Interviewer: How does a binder grip a site made largely of loops, where exposed backbone and charged side chains lie beside greasy ones? That is the problem posed by the phosphohistidine phosphatase SixA from Endozoicomonadaceae.

The target sequence: MKLIIMRHGEASGSSASDFDRTLTATGRREVATTASKLVESIQIDRVIASPYLRARQTGQIVADEQGCSMTLLESLTPDGQPLTVIEQLPASGVVLLASHMPIVGQLSGLLCDGSTRGGPGFSTAHALILEMDFPAAGLASIVGWVTPH

The starting minibinder: MSAEERFKRLFTYVLIVAAGIYLLKKHGKSPSYEEFLRVDPEYAKKLFGGEEYYYDEEKYEEVKKKMSKEERKKLRKSIAREILAELEKLMQ

Here is the predicted structure of the unmutated complex.
């Protein structure tokens, strides 16, 4: 399977709550650029997003460009547990996760090296493509990055 | 015990759990106690004896200090292939 781990686009600094922070105009353009590049290189079967509005907005832009479904996963929140996310992943197909720092870094480290420590940093709207036989700690290989720049 | 042997022991449990979850999703059924028992008797006894399996990142980080990233990756892939192949064979 292939797994694409994506940090949400740039989000507003002010909101009634962190949960409801939305993408900025810059954030939407960043995500649209990454989504366009993804369409050129990979067919995504489904998008799974954090319930946080900025991650939902990011995931929806990607899903719309791909013509695929989006669902929500509560474990993709900023303080979510990466091992829980792994256990909830589909067993096959091409899946994109729209989520946050630090969990996108922790999950990448866990899948690639078997540890949540030492995973890569993610800038907004950056997507990391992983390949693995099945989701498990340390079984993933990095295919490459897709970035808005 | 060598770092490689400690890595094998620790990582085999992580991969057996993951392979079981994968096989459940792929085939709509998990491996039986008897199938797990033939792959790893100690793990099967813990799982079906009511002990939860936990990934021990602290112990794994210690092993990482003594093995290269490439050695660990090669060994993980080898162990995962062996576990998955054996469980699929036993489940048929």

Designer: It has to cover nonpolar surface while finding partners for the polar groups it takes out of water. All structures and binding effects here are computed, not measured. Each variant is compared with the template, the best design so far.

Interviewer: Take Y13P+E58D+R76N. The binder's Y13 has no lasting contact, E58 grazes target R117, and R76 hydrogen-bonds to the target backbone at C112, D113 and G138.

Designer: Computed binding goes up sharply, and this becomes the template. D58 forms a salt bridge with R117, N76 keeps only the G138 bond, and P13 stays off the target. The shorter side chains may fit these loops better, though no substitution can be credited alone.

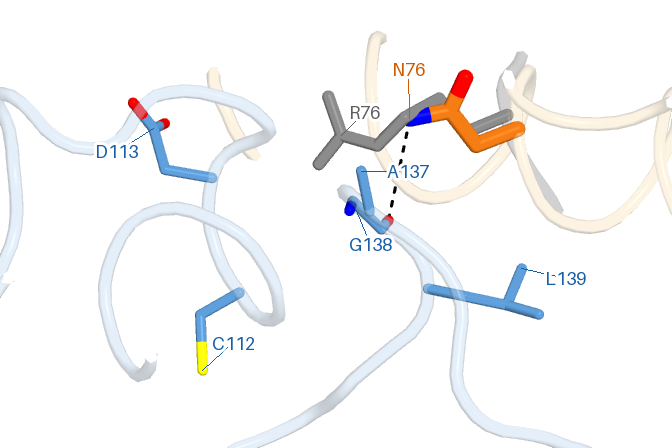
R76N beside target C112, D113 and A137 to L139, with the old side chain gray, the new one orange and target residues blue. Only one of the repeated predictions is pictured each time, with dashes for its possible hydrogen bonds; a bond that most other predictions lack is treated as absent in the text.

Interviewer: What about Y60M+K64Y+A80L? Y60 lies along target D113 to S115, bonding to the D113 backbone, K64 pairs with that aspartate's charge, and A80 meets target F134 and L139.

Designer: The set is computed to be very unfavorable. No reliable bound arrangement emerges, so I can only suspect lost polar bonds or crowding by the leucine.

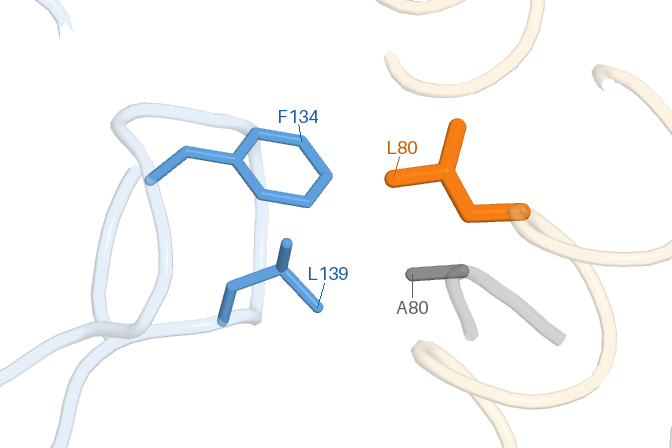
A80L with target F134 and L139.

Interviewer: And A19I+K73R+R81N? A19 brushes target F134, K73 bonds to the backbone of target A140, and R81 forms a salt bridge with target D133.

Designer: Computed binding is about level, so the template stays. I19 rests against F134 and R73 bonds to target S141, but the D133 bridge goes, and binder A80 and L84 lose their packing against F134. Gains and losses may cancel.

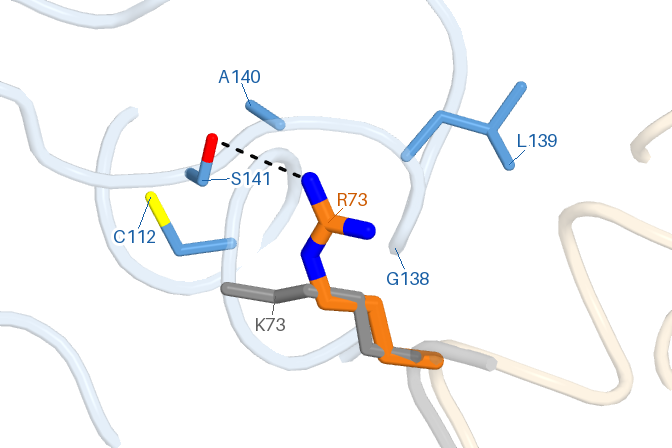
K73R with target C112 and G138 to S141.

Interviewer: S2T+K66E changes two binder residues with no steady hold on the target. What happens?

Designer: Essentially nothing changes in computed binding, and neither is kept. The new side chains also make no lasting contact, which probably explains it.

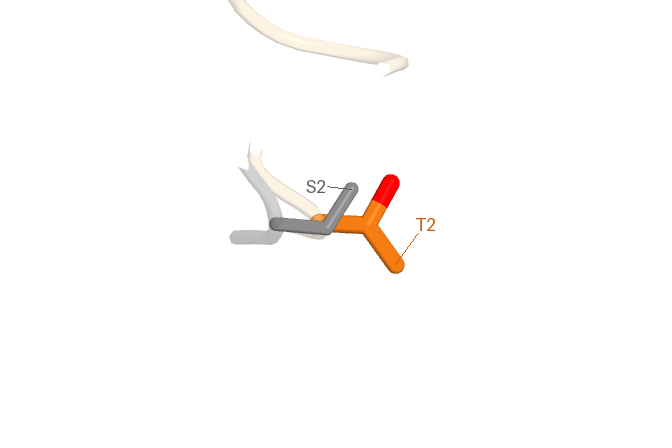
S2T, with no target residue near enough to draw.

Interviewer: Consider K25R+E57V. K25 bonds to the target backbone at E87 and L89, while E57 hydrogen-bonds to target T116 and pairs with R117.

Designer: Computed binding goes down steeply. R25 keeps both backbone bonds, whereas V57 merely leans on R117. The missing carboxylate is the likelier cause, since valine's side chain offers neither hydrogen bonds nor charge.

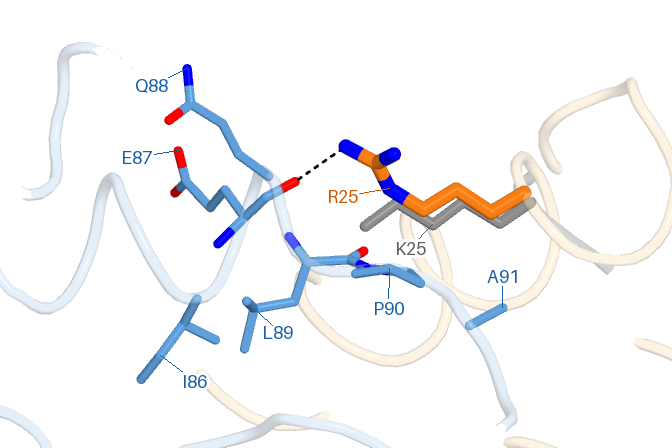
K25R with target I86 to A91.

Interviewer: How does I21L+Y33F+N76R fare? I21 rests on target E87, Y33 has no steady contact, and N76 bonds to the backbone of target G138.

Designer: It is computed to be strongly unfavorable, with no dependable placement on the target. That fits a preference for asparagine over arginine at binder position 76, but both comparisons include other substitutions.

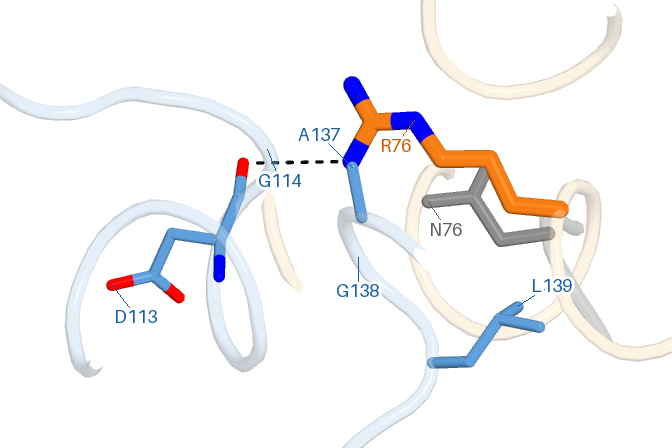
N76R with target D113, G114 and A137 to L139.

Interviewer: What of V14L+V17L+E86K? V14 just reaches target A137, and the other two make no regular contact.

Designer: Computed binding goes up, and all three enter the template. L14 grazes target L83 as well as A137, L17 grazes target E87, and binder K86 stays clear. Binder N76 gains a bond to the A137 backbone. Leucine favors helices more than valine does, so it may steady the first helix while extending its reach.

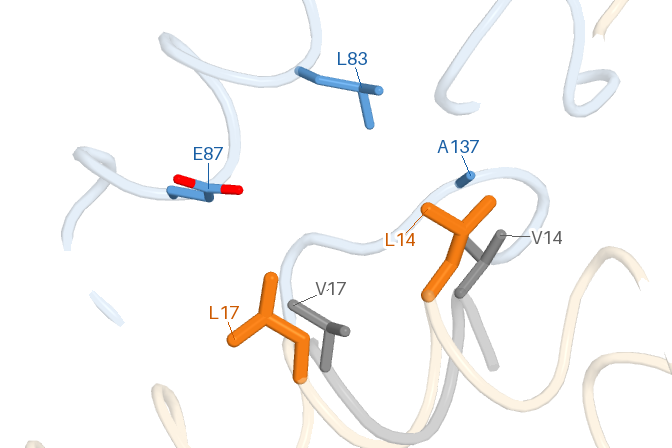
V14L+V17L with target L83, E87 and A137.

Interviewer: Next is Y60L+A80G. Y60 bonds to the backbone of target D113 and covers G114 and S115; A80 sits against target F134 and L139.

Designer: This pair is computed to be unfavorable. L60 keeps the packing but loses the hydrogen bond, and G80 only skims F134. Either loss could matter, as could glycine's tendency to loosen a helix.

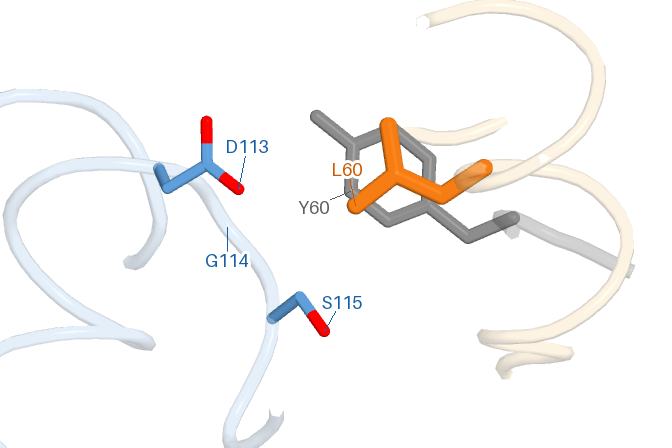
Y60L with target D113, G114 and S115.

Interviewer: And D58E+N76V+L84W? D58 pairs with target R117, N76 bonds to the target backbone at A137 and G138, and binder L84 touches target F134.

Designer: Computed binding goes down a long way. The binder shifts, leaving E58 and W84 without steady contacts and V76 against F134. Valine cannot replace asparagine's side-chain bonds, and tryptophan may be too bulky, but the shift blurs the blame.

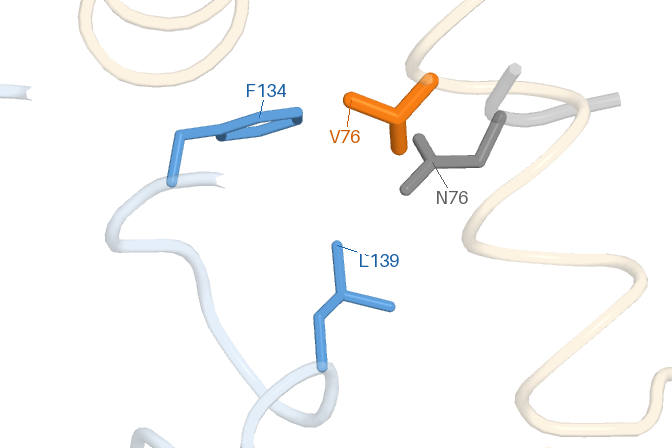
N76V with target F134 and L139, the old binder laid onto the new pose.

Interviewer: In K64W+R72A+L84H, the first two residues start out in salt bridges with target D113, and the leucine lies against target F134. The result?

Designer: It is computed to be highly unfavorable. W64 packs against D113 and bonds to its backbone, and H84 still meets F134, but both salt bridges vanish, along with binder Y60's backbone bond. The new contacts probably cannot make up for leaving that aspartate without its positive partners.

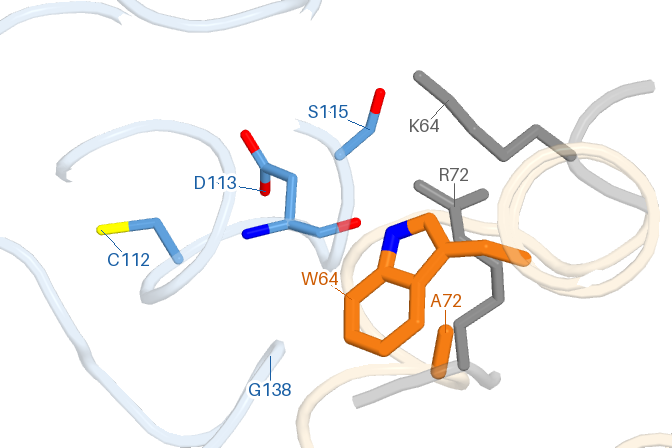
K64W+R72A with target C112, D113, S115 and G138.

Interviewer: What does F11Y+D58E+E61Q do? F11 covers target G114 and A137, D58 pairs with target R117, and E61 touches that arginine while bonding to target S115.

Designer: It sends computed binding sharply down. Yet Y11 adds a bond to the G114 backbone, E58 keeps the salt bridge, and Q61 keeps the S115 bond, though it leaves R117. Lost negative charge or the cost of burying a hydroxyl might contribute; the contacts explain the size poorly.

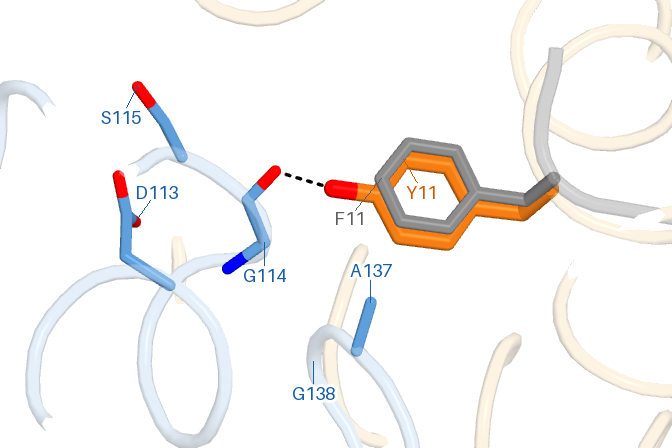
F11Y with target D113 to S115, A137 and G138.

Interviewer: Then L17E+R72K+N76T? L17 brushes target E87, R72 pairs with target D113, and N76 bonds to target A137 and G138 while touching L139.

Designer: Computed binding hardly moves, and the template stands. K72 preserves the bridge, E17 sits near the like-charged E87, and T76 packs against G138 and L139 without asparagine's bonds. Binder K73 picks up a bond to the G138 backbone, which may compensate.

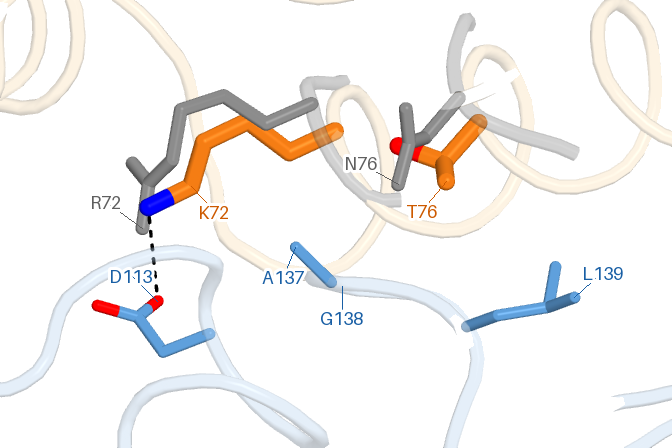
R72K+N76T with target D113 and A137 to L139.

Interviewer: How about K69Y+K77T? K69 lightly touches target D113, and K77 does the same at target L139 and S141.

Designer: The pair is computed to be roughly neutral and is not carried forward. Y69 bonds to the backbone of target C112, and T77 still skims L139. An extra bond at the rim may do little more than replace one with water.

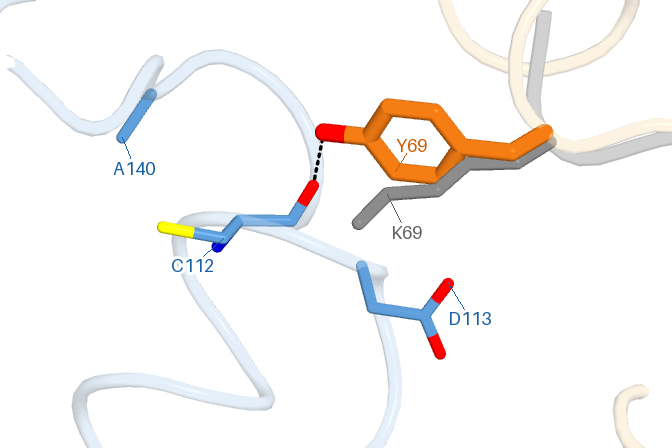
K69Y with target C112, D113 and A140.

Interviewer: E57K+E61R+K64E reverses three charges. E57 and E61 engage the target's S115 to R117 stretch, and K64 pairs with target D113. What follows?

Designer: Computed binding goes down heavily. K57 loses contact, R61 sits by the like-charged R117, and E64 pairs with R117 instead of D113. Binder R72 also loses its D113 bridge, although K69 gains one. The original charge layout seems to match this loop much better.

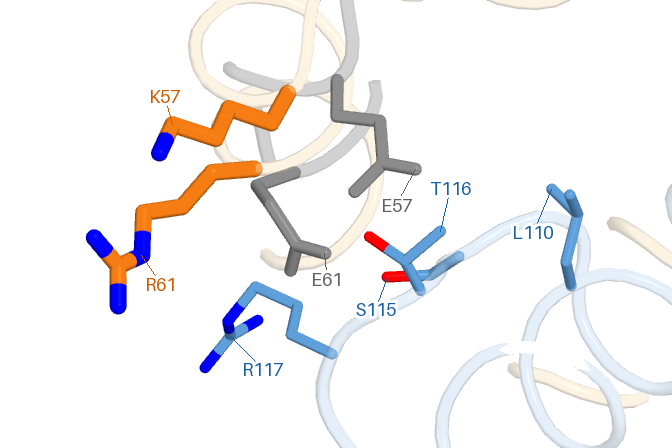
E57K+E61R with target L110 and S115 to R117.

Interviewer: And L14I+D40N? L14 grazes target L83 and A137, while D40, in a binder loop, has no lasting contact.

Designer: This variant is computed to be very unfavorable. I14 grazes only A137, binder N76 loses its A137 bond, and F11 gains contact with target G138. Such small changes do not explain so large a drop; an effect on the binder's own fold is possible.

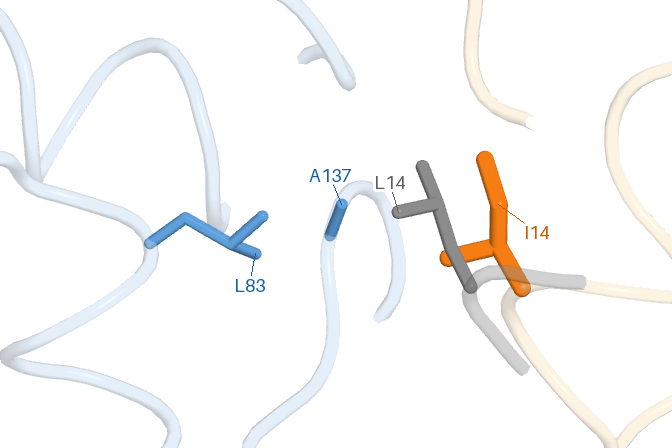
L14I with target L83 and A137.

Interviewer: L37S+K59E alters the binder's second and fourth helices, at positions without steady target contact. How does it do?

Designer: Computed binding goes up, making this the template. Neither new residue engages the target, so the contacts give no reason. E59 might help by adding negative charge to the segment facing target R117.

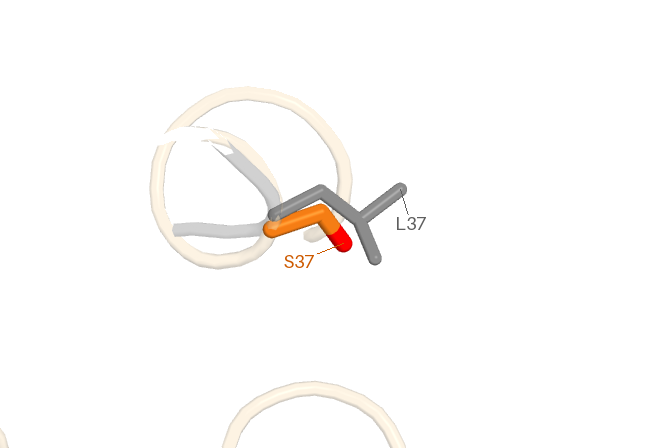
L37S, with no target residue near enough to draw.

Interviewer: What about F7V+F36K? Neither phenylalanine keeps contact with the target.

Designer: Together they are computed to be strongly unfavorable. K36 reaches target E87, but binder N76 loses both backbone bonds and Y55 leaves target L83. The rings may support the binder's core and so position other residues.

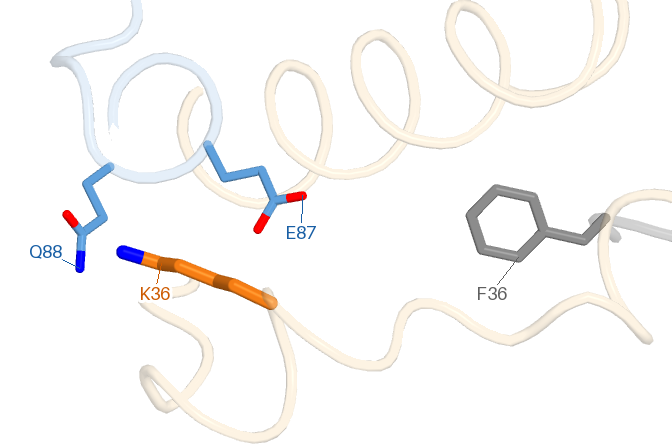
F36K with target E87 and Q88, the old binder laid onto the new pose.

Interviewer: And L14I+L15M+E61Y? L14 brushes target L83 and A137, L15 rests on target L139, and E61 bonds to target S115 and touches R117.

Designer: Computed binding goes down. M15 covers target A136 as well as L139, but Y61 loses the S115 bond and only skims R117. As in the other I14 variant, the light touch on L83 and binder N76's bond to A137 disappear. Both the isoleucine and the lost glutamate are plausible causes.

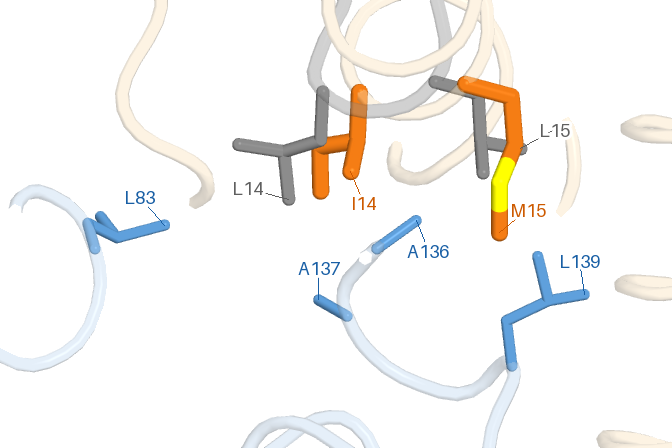
L14I+L15M with target L83, A136, A137 and L139.

Interviewer: Which design comes out best overall?

Designer: The template carrying Y13P+V14L+V17L+L37S+E58D+K59E+R76N+E86K, whose computed binding is far above that of the start.

Its sequence: MSAEERFKRLFTPLLILAAGIYLLKKHGKSPSYEEFSRVDPEYAKKLFGGEEYYYDEDEYEEVKKKMSKEERKKLNKSIAREILAKLEKLMQ

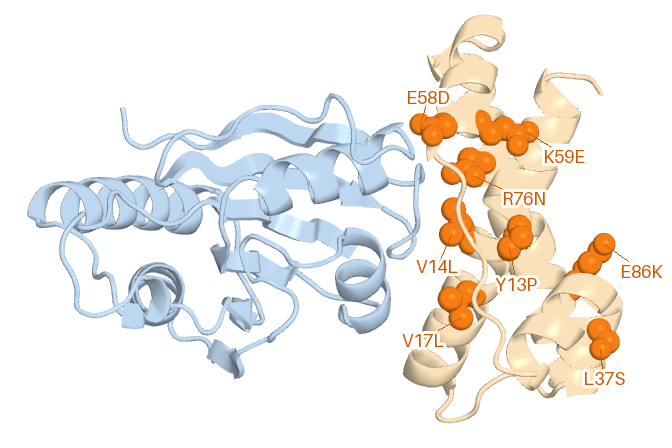
The final complex, with the target pale blue, the binder pale orange and side chains that differ from the start as orange spheres.

Interviewer: So what does this target want from a binder?

Designer: The predictions favor matching both charges of the target's D113 to R117 loop. That means acidic binder residues at 57, 58 and 61 facing S115 to R117, and positive ones at 64 and 72 facing D113, with lysine apparently tolerated at 72. They also favor side chains that bond to exposed target backbone: K25, Y55, Y60, K73 and a compact polar residue at 76, where asparagine serves and threonine seems acceptable.

For the target's nonpolar stretch from F134 to L139, they favor binder F11, L15, Y22 and L84, with small alanines at 18 and 80. Leucines at 14 and 17, with I21, line the edge toward target L83 and E87.

Because the substitutions come in groups, each warning is an inference. The predictions argue against removing or reversing the charges around that loop, restoring arginine at 76, putting isoleucine at 14, or replacing Y60 and A80. They also counsel care with binder F7 and F36, which may support the interface without touching the target.